Substitutions in a minibinder for a thioredoxin family protein

The starting design is a 92-residue minibinder, modelled with a strand and three helices against a thioredoxin family protein from Gemmatimonadota.

Target sequence: MHLAFFHAPWCEVCHEKAPVAEAIAHDAGMELERWDIEEPKGKAEYERLRMKQVPTLALIAGERVPFRLIGAMITPENVQHMLAMHGPGASGA

Starting binder sequence: GSSMKTFKIRVEDGTLIIEDNDGTTYTYSLEELGNPPDVEMPEDEVLEEEVVEDYTEEELKSLEELGKKNPFVGAVLAAILAIKEILKALRQ

This is the structural model for those sequences.
Amino acid sequence: MHLAFFHAPWCEVCHEKAPVAEAIAHDAGMELERWDIEEPKGKAEYERLRMKQVPTLALIAGERVPFRLIGAMITPENVQHMLAMHGPGASGA
Amino acid sequence: GSSMKTFKIRVEDGTLIIEDNDGTTYTYSLEELGNPPDVEMPEDEVLEEEVVEDYTEEELKSLEELGKKNPFVGAVLAAILAIKEILKALRQ
């Protein structure tokens, strides 16, 4: 299970949110993949996972995407809650 | 980029304001939608039509749970639900 951050060079909000994604992945001990949707590999991953806009921070569990945050919703609090609901060691309390 | 329909979302004085890329504006009382009226949105949120339609029931439930703790997310969820109804109405 890991985090994936979808971004583009033309996306101003992406530049603002990239440090948020990086800090939280680091603090959680989680791998963060960064996918530039203008690069062939990033575009392929974006389309494969049916992402529709940038920025998107997605939790990846194999072939599934249990949850994702888009745009302004990418905040430290929201990412921490997403990981609590769906992340490694998450359990139904 | 594309001819896809987009919606810009903001909150002013307890009013949820949704503006599409054709300039049509839809307004909703947050209180009437069951949301806190004093929510602040740090920035306008932009939602593409396909993003709104692509949210699964599981994702919407997770947004609902998050929205209980974060009024900003609650307002975005309210907007997603309103946009779904707008798109449904436009397609009838």

The binder's fourth strand lies against target Gln53 and Ala72. Acidic side chains on its first two helices pair with target Lys52 and Arg68. The second helix also covers target Phe67, Asn78, His81 and Met85, while the third rests on target Met73.

All structures and binding outcomes here are computed, not measured in a laboratory. Every substitution is in the binder, and each trial is compared with the parent sequence, the best design up to that point.

Please excuse the basic question, but what does changing glutamate 45 to phenylalanine, valine 51 to alanine, serine 62 to glutamate and leucine 66 to isoleucine do to affinity? Glu45 touches target Gly71 and Ala72, Val51 target Lys52 and Gln53, Ser62 target Phe67, Met85 and His86, and Leu66 target Phe67, Asn78 and His81.

Prediction: It reduces it. The variant has no reliable placement on the target, and no single substitution can be blamed.

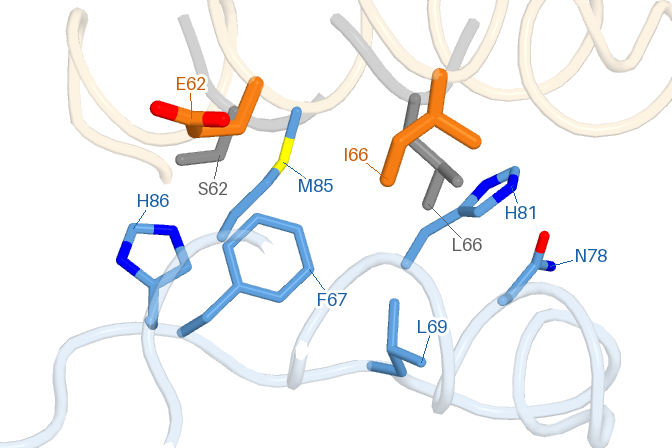
Leucine 66 to isoleucine and serine 62 to glutamate near target Phe67, His81 and His86, with old side chains gray, new ones orange and target residues blue. Only one of the repeated predictions is pictured each time, with dashes for its possible hydrogen bonds; a bond that most other predictions lack is treated as absent in the text.

Weaker or stronger: the binder with asparagine 35 to isoleucine, proline 42 to aspartate, valine 51 to glutamate and lysine 69 to isoleucine? Asn35 and Pro42 have no lasting target contact, Val51 meets target Lys52 and Gln53, and Lys69 leans on target His81.

Prediction: Stronger, and all four are carried forward. Glu51 stays against target Lys52 and hydrogen-bonds to Gln53, Ile69 keeps the His81 contact, and the loop positions remain uninvolved. Binder Asp54 gains a salt bridge to target Arg50, and binder Glu58 and Ser62 reach target Pro66, though the strand loses its hydrogen bonds. An acid beside a lysine plausibly helps, but the credit belongs to the group.

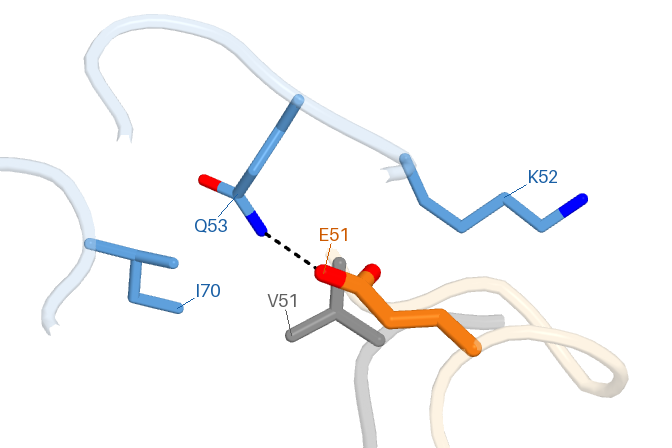
Valine 51 to glutamate, with target Lys52, Gln53 and Ile70.

I need a binder at least as good as the parent sequence. Does one with glutamate 45 to tyrosine, leucine 47 to histidine, glutamate 59 to glycine and isoleucine 69 to glutamine clear that bar? Glu45 grazes target Gln53, Leu47 grazes target Gln53 and Ile70, Glu59 pairs with target Arg68, and Ile69 touches target His81.

Prediction: No, it falls far short, with no dependable bound arrangement. Glycine removes a salt-bridging side chain and tends to loosen helices, which may contribute.

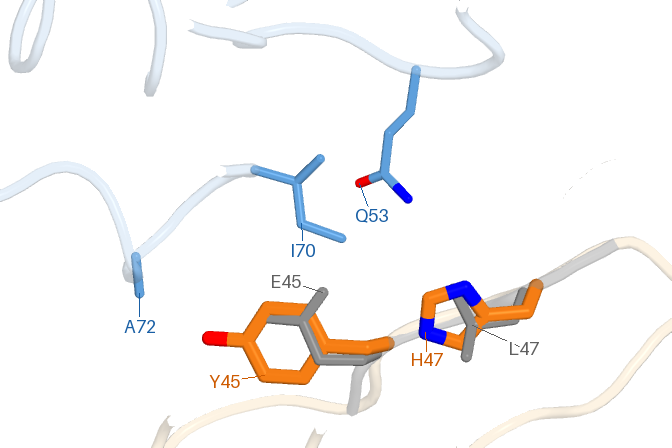
Glutamate 45 to tyrosine and leucine 47 to histidine, overlaid on the parent's pose near target Gln53, Ile70 and Ala72.

Does asparagine 70 to histidine cost us anything in binding? This loop asparagine hydrogen-bonds to target Asn78.

Prediction: Yes, some binding is lost. His70 keeps that bond and presses against target Glu77 and Asn78, while binder Val46 regains its backbone bond to target Gln53. These added contacts leave the decline unexplained.

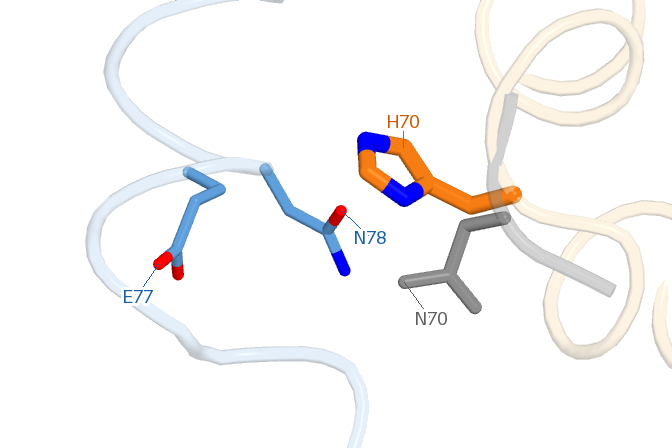
Asparagine 70 to histidine, with target Glu77 and Asn78.

Does alanine 82 to isoleucine make this a better binder? Ala82 sits in the third helix, without a consistent target contact.

Prediction: Yes, and it joins the parent sequence. Ile82 makes no such contact either, but binder Val46 recovers its backbone bond to target Gln53, Asp54 settles against target Arg50, and Glu59 against target Val65. The larger side chain may act indirectly, through the binder's own packing.

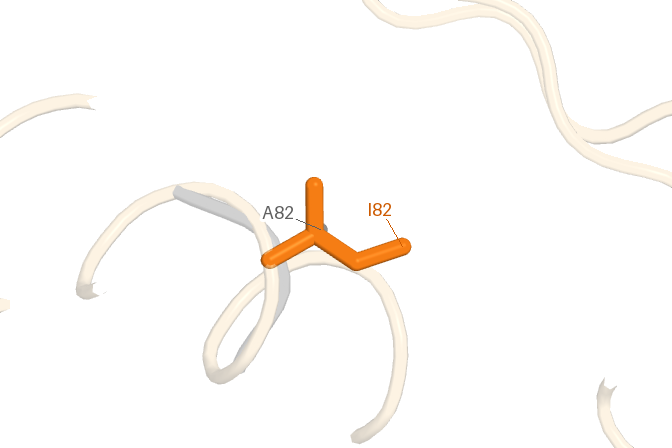
Alanine 82 to isoleucine, with no target residue near enough to draw.

If you tried glutamate 48 to arginine, what would you anticipate for binding? Glu48, on the strand, only brushes target Lys52.

Prediction: A steep decline. Arg48 finds no stable partner, although binder Glu50 and Ser62 lie closer against target Lys52 and His86, respectively. A positive charge near this basic patch is probably unwelcome.

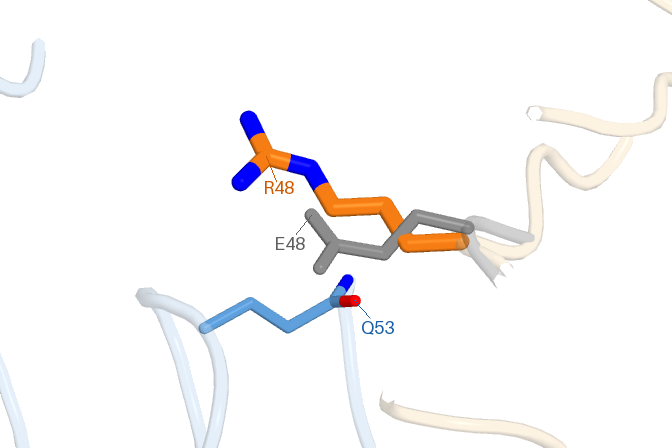
Glutamate 48 to arginine near target Gln53, with the parent overlaid on the new pose.

What happens to affinity with aspartate 54 to glutamate, glutamate 59 to asparagine, glutamate 65 to lysine and phenylalanine 72 to glutamate? Asp54 pairs with target Arg50, Glu59 meets target Val65 and Arg68, Glu65 touches target Met85, and Phe72 covers target Ala72 and Met73.

Prediction: It drops sharply, and the model cannot place the binder with confidence. Losing the charge that faces target Arg68 is one possible cause among several.

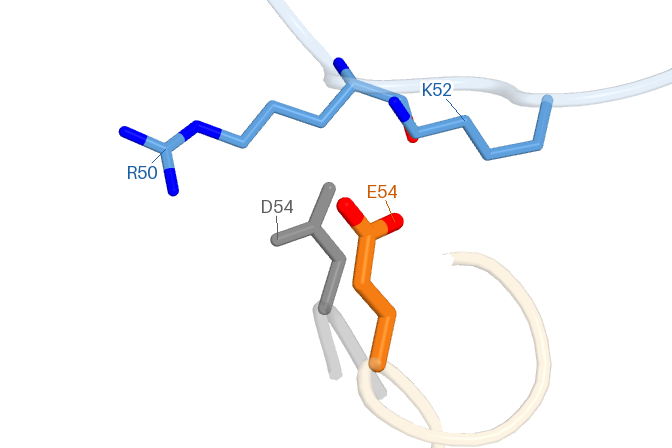
Aspartate 54 to glutamate, with target Arg50 and Lys52.

Weaker or stronger: the binder with glutamate 50 to valine? Glu50, in the first helix, forms a salt bridge with target Lys52.

Prediction: Much weaker. Val50 loses touch with the target, and binder Asp54 picks up a bridge to Lys52 without making good the loss. Valine lacks the charge and is a poorer helix former, and either could matter.

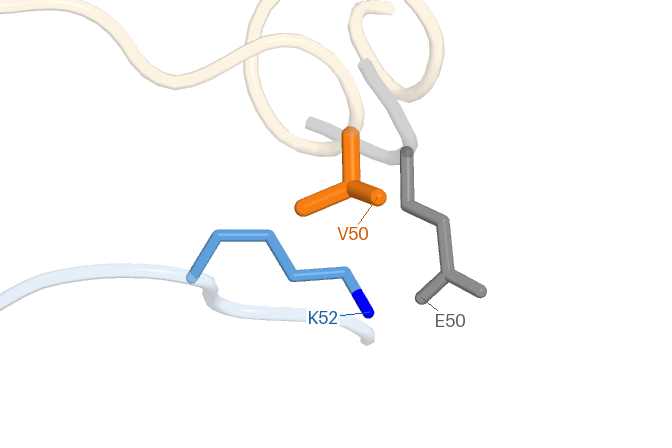
Glutamate 50 to valine, with target Lys52.

Is a variant with glutamate 59 to aspartate at least as good as the parent sequence? Glu59, in the second helix, lies against target Val65 and Arg68 and forms a salt bridge with the arginine.

Prediction: No, it falls well short, and its position on the target is uncertain. The charge is unchanged, so glutamate's extra reach or greater comfort in a helix probably matters.

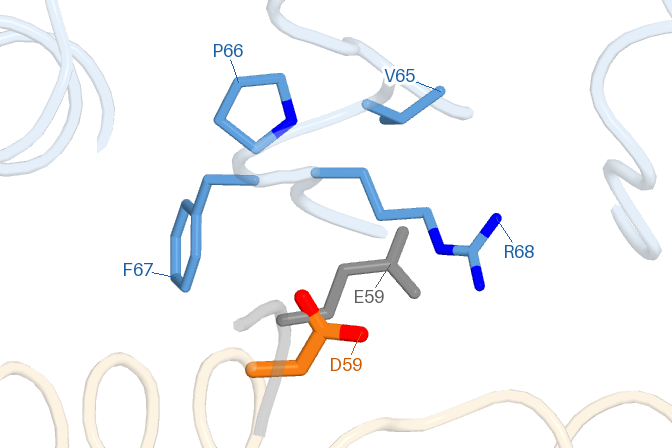
Glutamate 59 to aspartate, with target Val65, Pro66, Phe67 and Arg68.

Does glutamate 45 to phenylalanine cost us any binding? Glu45 now makes only glancing contact with target Ala72.

Prediction: No, it gains binding and is carried forward. Phe45 nestles against target Ile70 and Met73, nonpolar side chains that likely suit a ring better than a charge. The same substitution appears in the first trial, so a losing group can conceal a useful member.

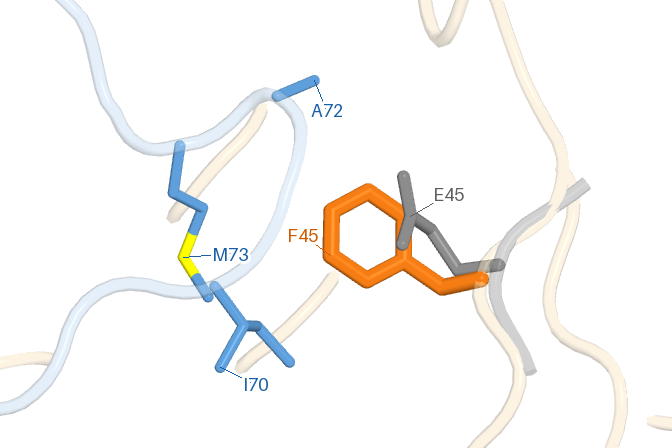
Glutamate 45 to phenylalanine, with target Ile70, Ala72 and Met73.

Does glutamate 51 to alanine make this a better binder? Glu51 rests on target Lys52 and hydrogen-bonds to target Gln53.

Prediction: No, a worse one. Ala51 touches both but cannot make the side-chain hydrogen bond. Binder Glu48 gains a backbone bond to target Gln53 and Asp54 a bridge to target Lys52, apparently too little to replace glutamate's polar end.

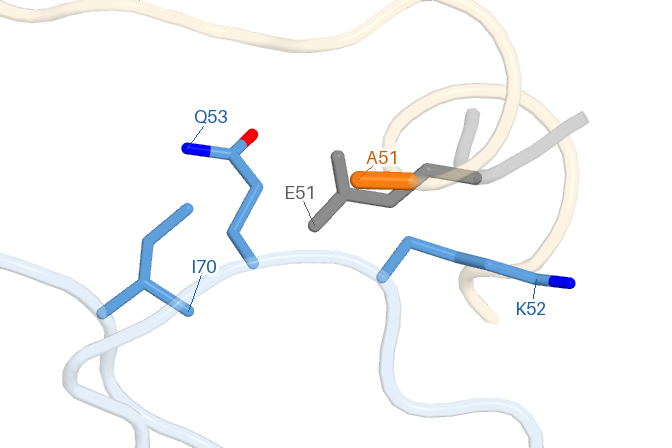
Glutamate 51 to alanine, with target Lys52, Gln53 and Ile70.

What would you anticipate from phenylalanine 45 to leucine, glutamate 50 to proline, tyrosine 55 to glutamate and glutamate 58 to serine? Phe45 touches target Ile70 and Met73, Glu50 pairs with target Arg50 and Lys52, Tyr55 lies on target Arg68, and Glu58 meets target Arg64 and Pro66.

Prediction: A large decline in binding, with no trustworthy complex. Salt-bridging acids disappear and proline enters a helix, but their effects cannot be separated.

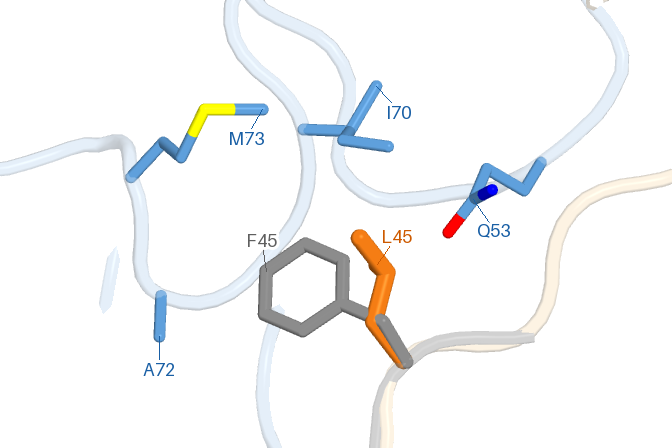
Phenylalanine 45 to leucine, overlaid on the parent's pose near target Ile70 and Met73.

A basic question, but what does phenylalanine 45 to leucine alone do to affinity? The ring sits on target Ile70 and Met73.

Prediction: It leaves it about the same, and the parent sequence keeps Phe45. Leu45 holds on to target Ile70 but not Met73. Nonpolar bulk seems sufficient without a ring, which points to the other substitutions, or their combination, in the previous trial.

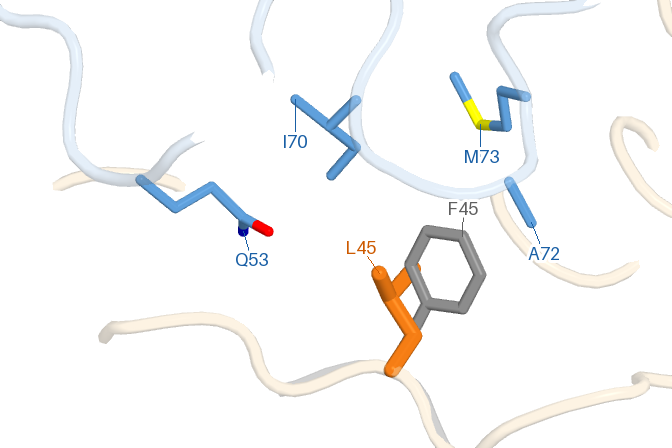
Phenylalanine 45 to leucine, with target Gln53, Ile70, Ala72 and Met73.

Weaker or stronger: the binder with phenylalanine 72 to isoleucine? Phe72, in the third helix, lies against target Ala72 and Met73.

Prediction: Stronger, and the parent sequence takes it on. Ile72 has no persistent target contact, so the contacts do not explain the gain. Perhaps the smaller side chain relieves crowding.

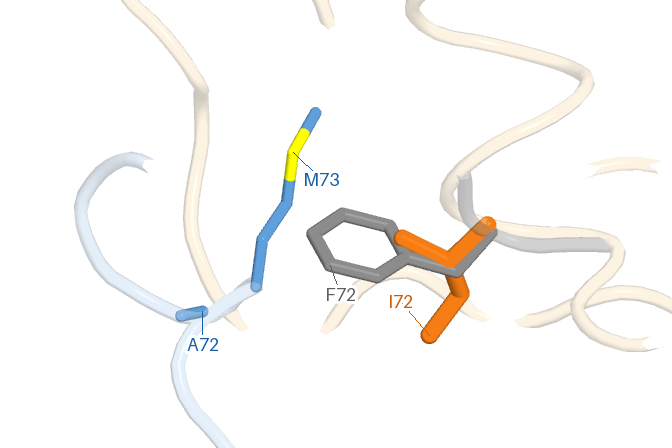
Phenylalanine 72 to isoleucine, with target Ala72 and Met73.

I need to match the parent sequence or beat it. Do glutamate 48 to glutamine, aspartate 54 to glutamate, glutamate 58 to lysine and serine 62 to leucine together clear that bar? Glu48 skims target Lys52, Asp54 pairs with target Arg50, Glu58 meets target Arg64 and Pro66, and Ser62 hydrogen-bonds to target His86 and the Pro66 backbone.

Prediction: No, they miss it by far, leaving no convincing bound structure. Lysine may repel target Arg64 and leucine cannot make serine's bonds, though neither is tested alone.

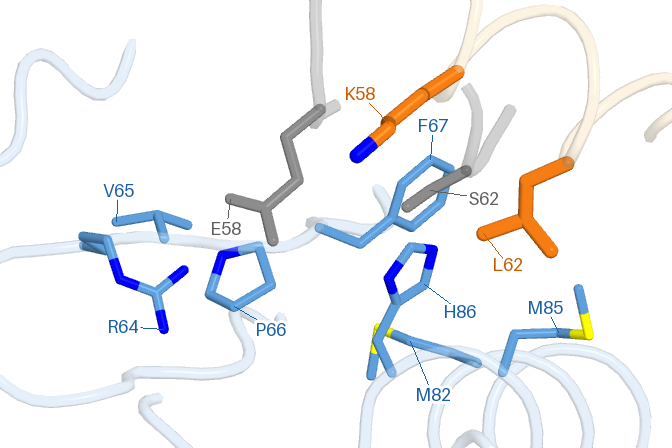
Serine 62 to leucine and glutamate 58 to lysine, with target Arg64, Pro66, Phe67 and His86.

Does phenylalanine 45 to glutamate cost us anything in binding? Phe45 still covers target Ile70 and Met73.

Prediction: Yes, a great deal is lost. Glu45 hydrogen-bonds to the backbone of target Ala72, and binder Glu59 touches target Val65, but the nonpolar contacts at position 45 vanish. Alongside the leucine result, this suggests that covering target Ile70 is worth more than that bond.

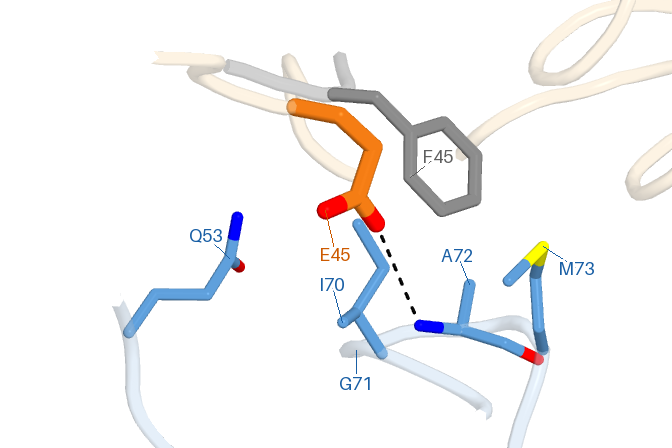
Phenylalanine 45 to glutamate, with target Ile70, Ala72 and Met73.

Does tyrosine 55 to lysine make this a better binder? Tyr55, in the loop between the first two helices, rests on target Arg68.

Prediction: No, a much worse one, with no settled position on the target. An aromatic ring can stack against arginine, whereas lysine probably brings repulsion.

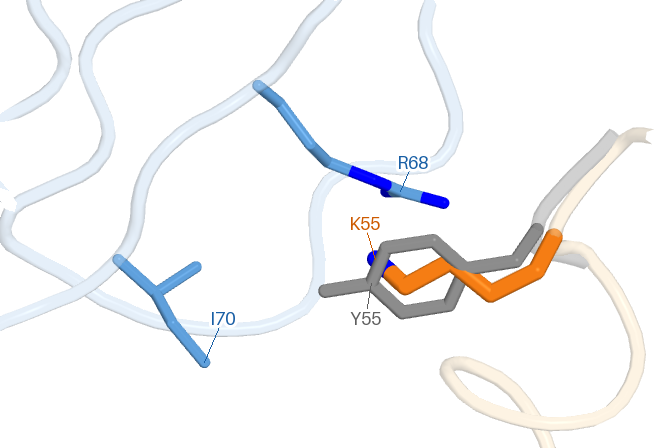
Tyrosine 55 to lysine, overlaid on the parent's pose near target Arg68 and Ile70.

If you tried phenylalanine 45 to tryptophan, leucine 47 to phenylalanine, glutamate 51 to lysine and glutamate 59 to arginine, what would you anticipate? Phe45 touches target Ile70 and Met73, Leu47 grazes target Gln53 and Ile70, Glu51 meets target Lys52 and Gln53, and Glu59 pairs with target Arg68.

Prediction: A severe decline in binding, without a credible complex. The charge reversals facing target Lys52 and Arg68 are plausible causes, though the larger rings may also contribute.

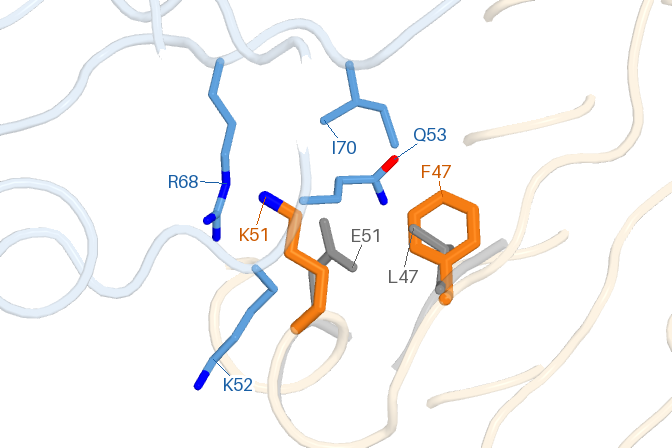
Glutamate 51 to lysine and leucine 47 to phenylalanine, overlaid on the parent's pose near target Lys52, Gln53, Arg68 and Ile70.

The best design overall comes from the phenylalanine 72 to isoleucine trial. It carries Ile35, Asp42, Phe45, Glu51, Ile69, Ile72 and Ile82, has a confidently modelled interface, and is predicted to bind far better than the start.

Final binder sequence: GSSMKTFKIRVEDGTLIIEDNDGTTYTYSLEELGIPPDVEMDEDFVLEEEEVEDYTEEELKSLEELGKINPIVGAVLAAILIIKEILKALRQ

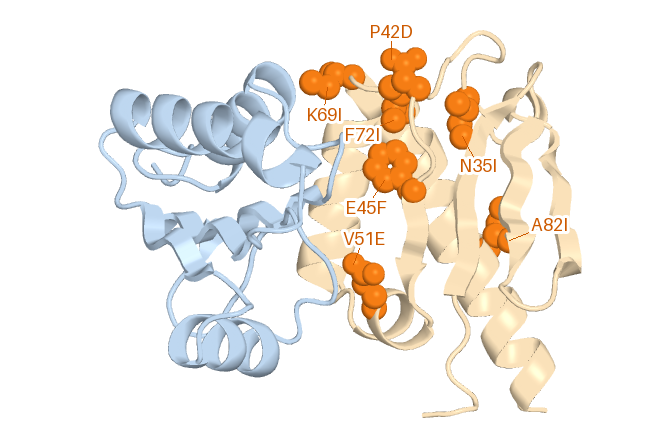
The whole final complex, with the target pale blue, the binder pale orange and side chains that differ from the start as orange spheres.

So what does this target want? The predictions favor acids facing its basic residues: binder Glu50 and Glu51 at target Lys52 and Gln53, Glu59 at target Arg68, and Glu48 near Lys52. Binder Asp54 and Glu58 pair with target Arg50 and Arg64, though neither is tested alone. Nonpolar bulk is favored at binder position 45, where phenylalanine or leucine covers target Ile70, and binder Tyr55 suits target Arg68.

Binder Ser62 and Asn70 supply hydrogen bonds to target His86 and Asn78, and the Val46 backbone one to target Gln53. Binder Leu66 and Ile69 cover target His81, and Val73 and Val76 cover target Met73. Isoleucine is favored at binder positions 72 and 82 even without steady contact.

The predictions argue against positive charges at binder positions 48 and 55, a shorter acid at 59, valine at 50, alanine at 51, glutamate at 45 and histidine at 70.